A nanobody against a PaaI family thioesterase

A methionine sat in a surface loop of the target, a PaaI family thioesterase, forming a nonpolar patch with an isoleucine and a valine. Elsewhere in the site lay a glutamate, a proline and a histidine.

Target sequence: MTVSKFFHLNAEILTAELVTVTLPITAQTKQPYGVVHGGINALIAEEAASLGANEALKAADRTDVVAVGVDIQTHHLAAVSQGVLEGRATPIHIGGRIQTWKVSIREMITDTPTAFSTVTLTTMPLPK

Starting nanobody: EVQLVESGGGLVQAGGSLRLSCVASGITEELKLQAWYRQPPGNERDWVATIYRSYLMYADSVKGRFTVSRDNAKNTLYLQMNSLEPEDTATYYCWDRQNKIWGQGTLVTVSS

Backbone model:
């Protein structure tokens, strides 16, 4: 069971310029007081940015490496307790070794912003 | 252009049932998140139910009485409304998140 399967993360748009990832809110995503755990925002941001960074590597014909997260900063906004979260990732900077992506996260039923993140990624060689 | 058309509204006595339909036309991509909203007379539009993939979500006021479903082959969203109460009287709208469009609404009147 992968993290993506457990939380039902789905990539809805997947390109080097834009990634959207959705995550339905369930009991497994909540903290003890009944709202979504703040770490879920960070999880969405990491997933969306990693997918986008790998698309950018493919677009640059860099098939010998994979993007790996180095740093993530997440600013939590509104708390929500139901619905579907969507992360929308776009690049800030695509370098040879370092990529920086921004991710906006919102609840899709109410359009409530729940977080904003920046994610820094580097490259790592693929295993043989 | 995507268009949504609701139907199935009408007058029903309390305790009765209705099934609403929302047919989408002009669809070029798979519909993902769709919802039912309702606007009681003189009030704001309230969320009723959402379908997203296999996930169904309901407002507390309708849980156990209403069921949302979708037939993807017909691009039709349904709302089965059971055990209707006078408080359910409203114009019911379907909403498509992807295209950010509303239907024109269908009126449901529940008499006591």
């Amino acid at each position: 069971m992968t993290v993506s399967k457990f939380f039902h993360l789905n990539a809805e748009i997947l390109t080097a310029e834009l990634v959207t990832v959705t995550l339905p809110i369930t009991a497994q995503t909540k903290q003890p007081y009944g709202v979504v755990h703040g770490g879920i925002n960070a999880l969405i941001a990491e997933e969306a940015a990693s997918l986008g960074a790998n698309e950018a590597l493919k677009a640059a014909d860099r098939t010998d490496v994979v993007a790996v997260g180095v740093d993530i900063q997440t600013h939590h906004l509104a708390a929500v307790s139901q619905g579907v979260l969507e992360g929308r990732a776009t690049p800030i900077h695509i370098g040879g070794r370092i990529q920086t992506w921004k991710v906006s996260i919102r609840e899709m039923i109410t359009d409530t912003p729940t977080a904003f993140s920046t994610v820094t990624l580097t490259t790592m060689p693929l295993p043989k | 252009e995507v268009q949504l058309v609701e139907s199935g509204g009408g007058l029903v006595q309390a305790g009765g049932s209705l099934r609403l339909s929302c047919v989408a036309s002009g669809i070029t991509e798979e519909l993902k998140l769709q919802a039912w909203y309702r606007q009681p007379p003189g009030n704001e539009r309230d969320w009723v139910a959402t379908i997203y993939r296999s996930y169904l979500m309901y407002a507390d006021s309708v849980k156990g009485r209403f069921t949302v479903s979708r037939d993807n082959a017909k691009n039709t969203l349904y709302l089965q409304m059971n055990s209707l109460e006078p408080e359910d009287t409203a114009t019911y709208y379907c909403w498509d998140r992807q295209n950010k469009i509303w239907g024109q609404g269908t009126l449901v009147t529940v008499s006591s």

All structures and binding effects here were computed, so experiments might show something different. Residues are numbered sequentially along each chain, without an antibody numbering scheme.

The starting binder used all three binding loops (CDR1, CDR2 and CDR3) and some framework residues. Each step made substitutions in the baseline, meaning the best design up to that point.

With Y55D and Y58I made together in CDR2, binding was predicted to be poorer. The binder's Tyr55 had hydrogen-bonded to target His8 and rested against His8 and Pro24, while its Tyr58 only grazed target Gln82. The variant could not be placed reliably. A short, charged aspartate seemed a poor substitute for a ring lying against two other rings, although either substitution could have contributed.

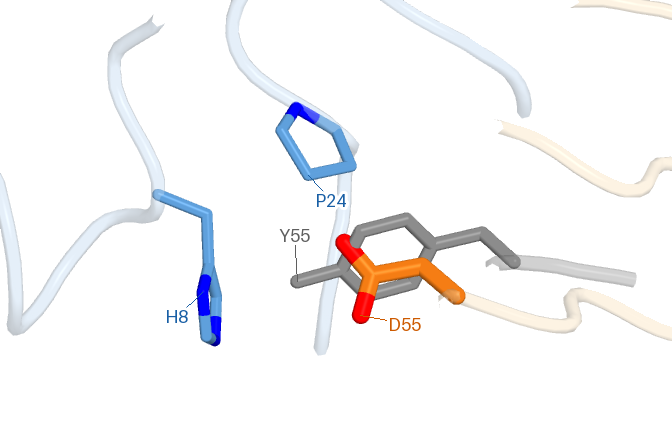
Y55D is shown near target His8 and Pro24, with the old side chain gray, the new one orange and target residues blue. Only one of the repeated predictions is pictured each time, with dashes for its possible hydrogen bonds; some don't hold up in repeat predictions, and the text doesn't count them.

Predicted binding with L33M, in CDR1, improved greatly. The binder's Leu33 had touched target Val84 and Met108, whereas methionine touched only Met108, and binder Tyr37 lost its hydrogen bond to the backbone of target Ile109. These contacts did not explain the gain, though a flexible, unbranched side chain may have fitted more easily. L33M entered the baseline.

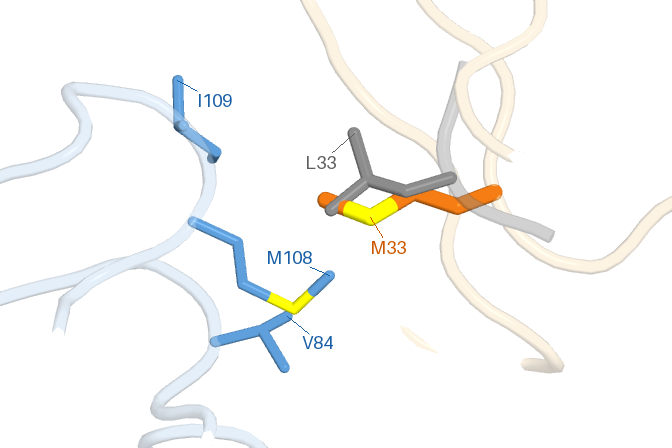
L33M is shown with target Val84, Met108 and Ile109.

For the variant with M33W and R97V, computed affinity decreased sharply. The binder's Met33 had lain against target Met108. So had its Arg97, in CDR3, which also bonded to that residue's backbone and formed a salt bridge with target Asp111, despite sitting near the target's positive Arg106. No dependable arrangement emerged, leaving added bulk and lost polar bonds as possible causes.

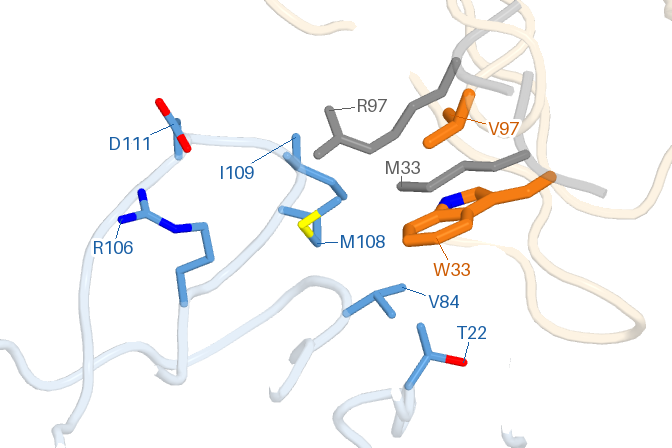
M33W and R97V are shown with target Val84, Arg106, Met108 and Asp111.

The next step evaluated M33L with Y55M, which badly hurt predicted binding and left the binder's position uncertain. Restoring leucine beside target Met108 undid the earlier gain, while methionine at binder position 55 removed the ring and hydroxyl that had met target His8. Because the reversal alone could have explained the loss, this step said little about Y55M.

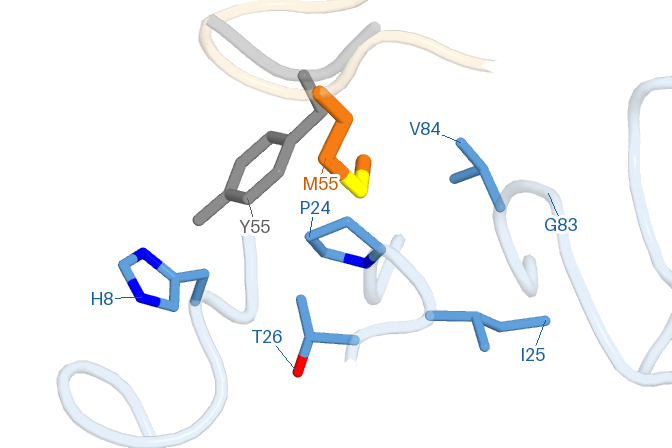
Y55M is overlaid on the earlier pose, near target His8, Pro24 and Thr26.

When T50I was made in CDR2, binding was expected to be poorer. Both threonine and isoleucine touched target Ile109. Nearby, the binder's Met33 gained contact with target Val84 while its Met57 lost it. The larger side chain may have disturbed its neighbours, so a nonpolar partner was no guarantee that a more nonpolar residue would help.

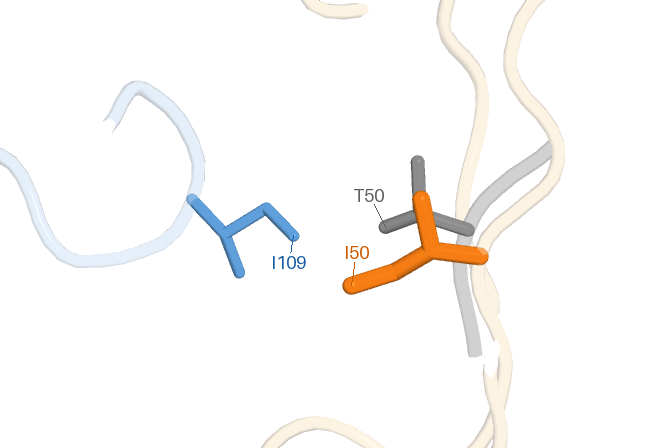
T50I is shown beside target Ile109.

Modelled binding with Y52I and R53Y, both in CDR2, worsened greatly. The binder's Tyr52 had hydrogen-bonded to target Glu12 and Thr22, and its Arg53 had formed a salt bridge with Glu12. The nanobody now shifted, bringing its Ile52 against target Met108 and its Tyr53 into a hydrogen bond with target Glu86. Binder Tyr55 found new hydrogen bonds, but binder Lys32 lost its own salt bridge to Glu12. The new contacts apparently could not make up for the old arrangement and its charge pairs.

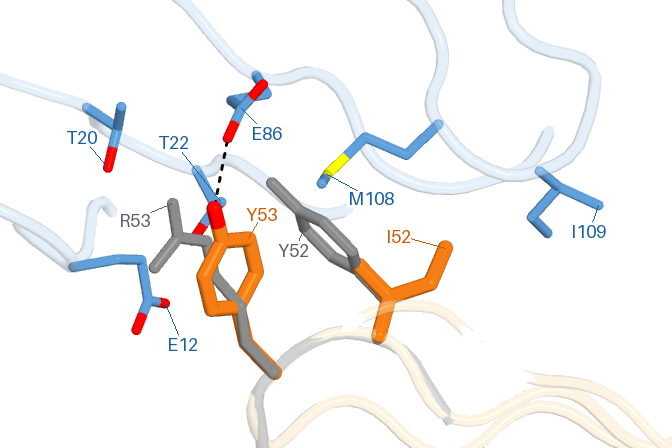
Y52I and R53Y are shown near target Glu12, Thr22, Glu86 and Met108, with the old binder overlaid on the new pose.

For the variant with R53K and Y58M, predicted affinity fell steeply, and no reliable complex emerged. In the baseline, binder Arg53 lay against target Asn10 and paired with target Glu12, while binder Tyr58 made a backbone hydrogen bond to target Gln82. Lysine kept the charge but lacked arginine's reach and flat, branched tip. That may have mattered, but so may the loss of the tyrosine.

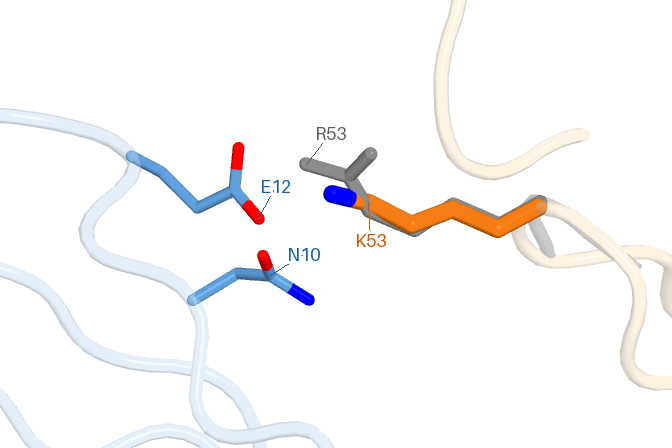
R53K is shown with target Asn10 and Glu12.

Binding was next computed for Y52F with Y55I, which hurt it severely. Phenylalanine removed the hydroxyl that had bonded to target Glu12 and Thr22, and isoleucine removed the ring that had covered target His8 and Pro24. Without a trustworthy structure, the new contacts were unknown, and this step alone could not apportion the loss.

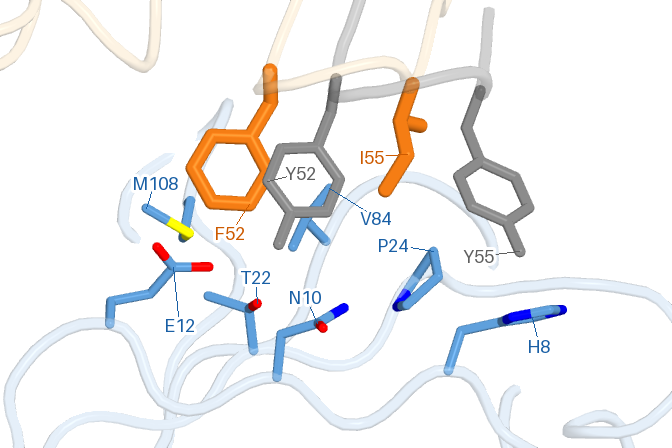
Y52F and Y55I are shown with target His8, Glu12, Thr22 and Pro24.

With Y52F and M57F made together, binding was predicted to be far better. The binder's Phe52 gave up the tyrosine's hydrogen bonds but lay against target Thr22 and Val84. Its Phe57, also in CDR2, kept methionine's contacts with target Gly83, Val84 and Ile109 and added Gln82, while its Met33 reached Val84. Since glycine has no side chain, that target loop plausibly offered a flat ring room to settle.

Both substitutions joined the baseline, with the credit shared. The hydroxyl at position 52 was evidently dispensable here, which cast suspicion on Y55I in the previous step.

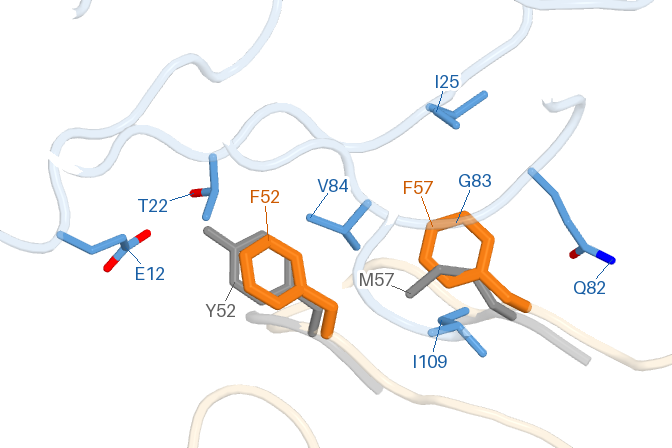
Y52F and M57F are shown with target Thr22, Gln82, Gly83, Val84 and Ile109.

Predicted binding with Y55K worsened sharply. The binder's Tyr55 had covered target His8, Pro24 and Thr26, but lysine formed a salt bridge with target Glu12 instead. The nanobody moved, its Lys32 lost Glu12, and its Phe52 left target Thr22. This single substitution suggested that the ring helped hold the binder in place, whereas the extra charge merely took over a partner already engaged.

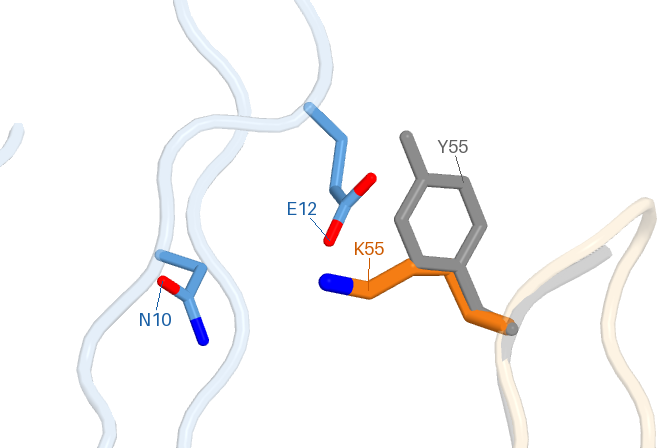
Y55K is shown near target Asn10 and Glu12, with the old binder overlaid on the new pose.

For the variant with M33F and Y55F, computed affinity increased. The binder's Phe33 retained contact with target Val84 and Met108, though not with Ile109, which methionine had by then reached. Its Phe55 still covered target His8, Pro24 and Thr26 without the hydrogen bond to His8. The ring therefore seemed to be the useful part of the tyrosine, although neither substitution could be credited alone. Both were carried forward.

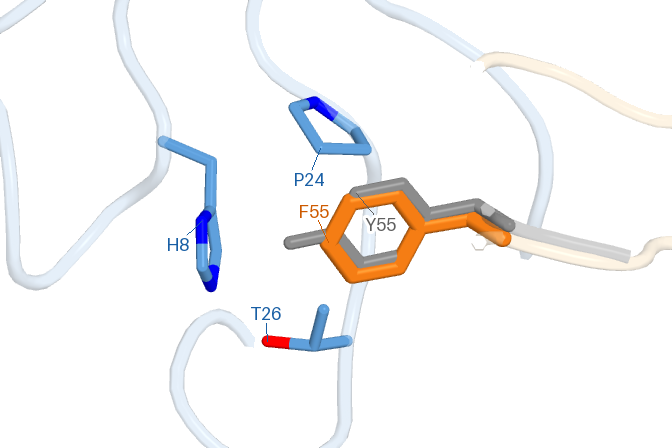
Y55F is shown with target His8, Pro24 and Thr26.

A step with T50R and Y58F hurt predicted binding greatly and yielded no convincing placement. The binder's small Thr50 had sat against target Ile109, where a long, charged arginine was probably hard to accommodate. Phenylalanine could in principle have kept position 58's backbone bond to target Gln82, making T50R the likelier cause, though it was not tested alone.

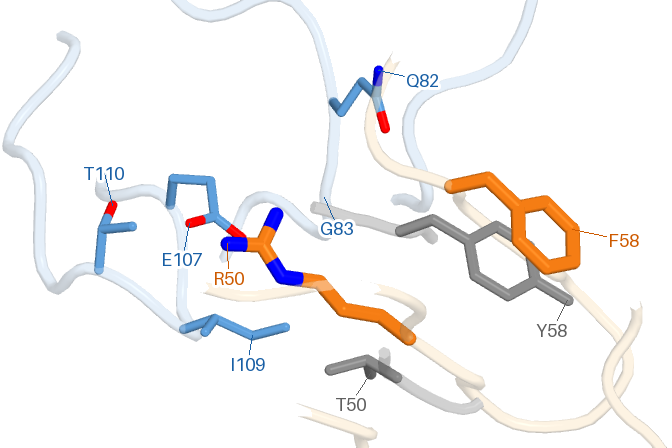
T50R and Y58F are shown with target Gln82, Gly83, Glu107 and Ile109.

When F52Y and R97W were made, binding was expected to be poorer. The binder's Tyr52 kept the ring's contacts with target Thr22, Pro24 and Val84 and added hydrogen bonds to target Asn10 and Thr22. Its Trp97 touched target Met108 and Ile109 and removed the positive charge near target Arg106. These seemingly favorable changes did not explain the result. One possibility was that the hydroxyl's new bonds failed to repay the cost of leaving water.

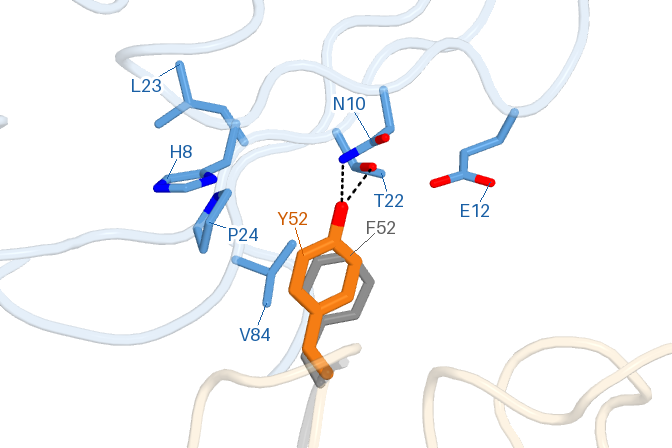
F52Y is shown with target Asn10, Thr22, Pro24 and Val84.

Modelled binding with K32L and F33N worsened greatly, and the binder could not be positioned with confidence. These CDR1 substitutions reversed the local chemistry. Leucine could not replace lysine's salt bridge with target Glu12, and polar asparagine replaced a ring that had rested on target Val84 and Met108. Either mismatch could have been responsible.

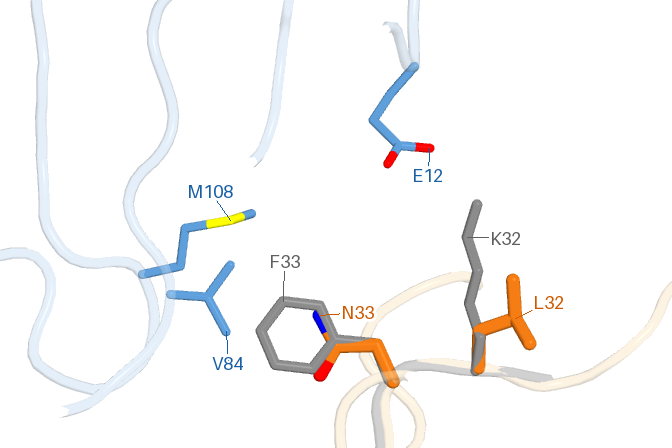
K32L and F33N are overlaid on the earlier pose, near target Glu12, Val84 and Met108.

For the variant with F55Y and Y58I, predicted affinity decreased. The binder's Tyr55 regained its hydrogen bond to target His8 and kept the ring contacts, while its Ile58 preserved the backbone bond to target Gln82. The contacts offered no clear reason for the loss. Isoleucine, which branches close to the backbone, may have suited CDR2 less well, or the restored hydroxyl may have carried a cost.

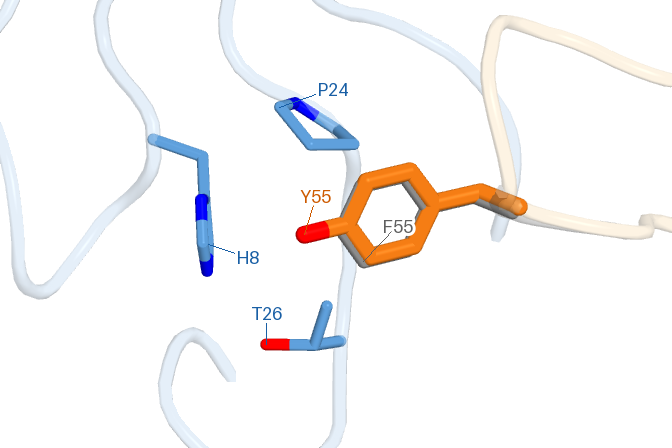
F55Y is shown with target His8, Pro24 and Thr26.

Binding was evaluated for L31R in CDR1 with N99R in CDR3, which neither helped nor hurt appreciably in the prediction. Neither position made lasting contact with the target before or after, which probably explained the tolerance for added charge. Binder Phe33 picked up a contact with target Ile109, but the baseline stayed unchanged.

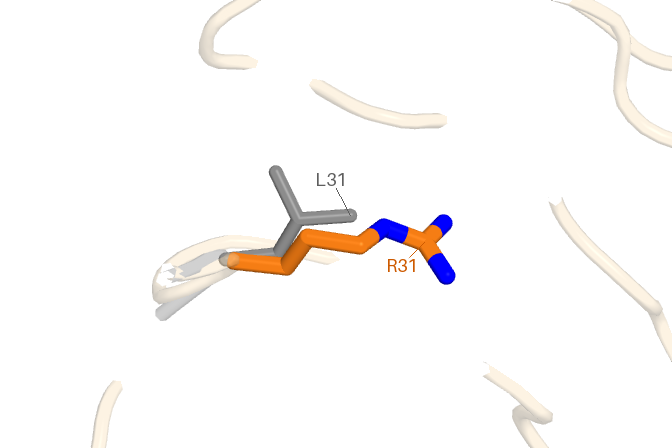
L31R is shown with no target residue close enough to draw.

With F33W and R53Y made together, binding was predicted to be poorer. The binder's Trp33 kept target Val84 and Met108 and extended to Thr22, but its Arg97 lost contact with Met108. Its Tyr53 still touched target Asn10, while offering target Glu12 a hydrogen bond in place of a salt bridge. Crowding by tryptophan and the lost charge pair were both plausible costs.

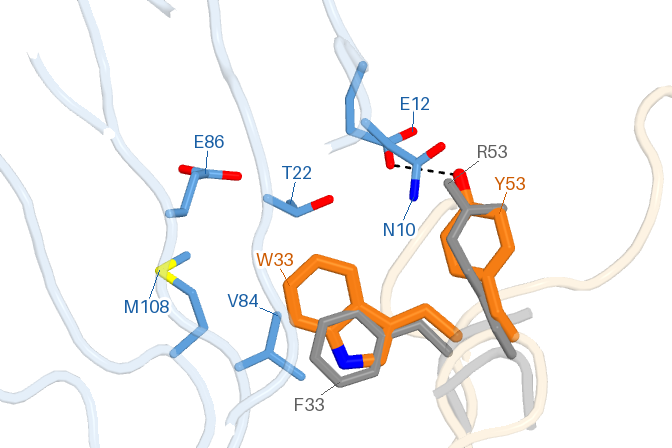
F33W and R53Y are shown with target Asn10, Glu12, Thr22, Val84 and Met108.

Computed binding with F55G worsened severely, leaving no dependable model of the complex. Glycine removed the whole side chain that had covered target His8, Pro24 and Thr26, and may also have loosened CDR2. Like Y55K, this isolated substitution pointed to the value of a ring at that position.

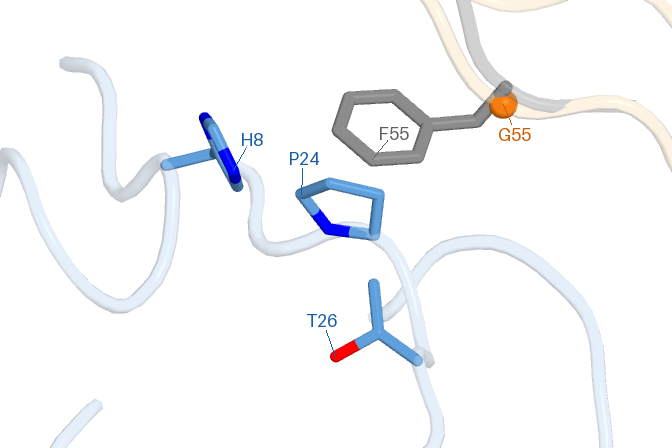
F55G is overlaid on the earlier pose, near target His8, Pro24 and Thr26.

The best design overall carried L33F, Y52F, Y55F and M57F relative to the start. Its predicted binding was far better, and its interface was modelled with confidence.

Final nanobody: EVQLVESGGGLVQAGGSLRLSCVASGITEELKFQAWYRQPPGNERDWVATIFRSFLFYADSVKGRFTVSRDNAKNTLYLQMNSLEPEDTATYYCWDRQNKIWGQGTLVTVSS

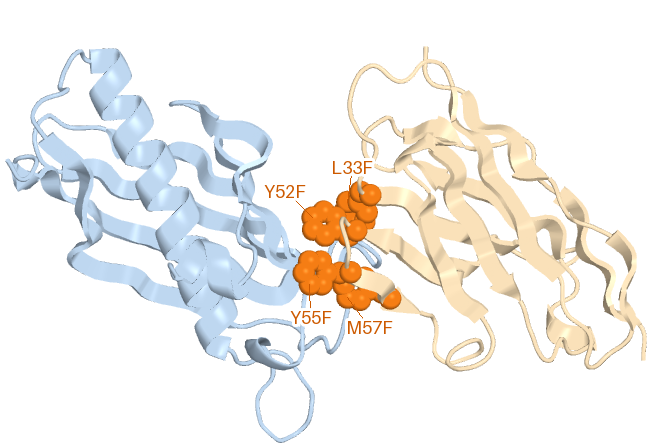
The whole final complex is shown with the target pale blue, the binder pale orange and the side chains that differ from the start as orange spheres.

Taken together, the predictions favored an aromatic binding face supported by charge pairs. The clearest preference was for a ring at binder position 55, against target His8, Pro24 and Thr26, where phenylalanine or tyrosine served. Phenylalanine also suited position 33 against target Val84 and Met108, position 52 against target Thr22, Pro24 and Val84, and position 57 across target Gln82, Gly83, Val84 and Ile109, although each arrived as part of a pair. Methionine also did much better than leucine at position 33.

Around those rings, the predictions favored keeping binder Lys32 and Arg53 paired with target Glu12, and a small threonine at position 50 beside target Ile109. Binder Tyr58 and Arg97 also seemed worth keeping, though they, like Lys32 and Arg53, were only ever changed alongside another residue. The models disfavored a nonaromatic residue at position 55, a larger one at 50 and, less certainly, tryptophan at 33. Designs that restored hydroxyls at 52 or 55 gained hydrogen bonds yet fared worse, so this site appeared to reward well-fitted rings and intact salt bridges to its Glu12 more than additional contacts.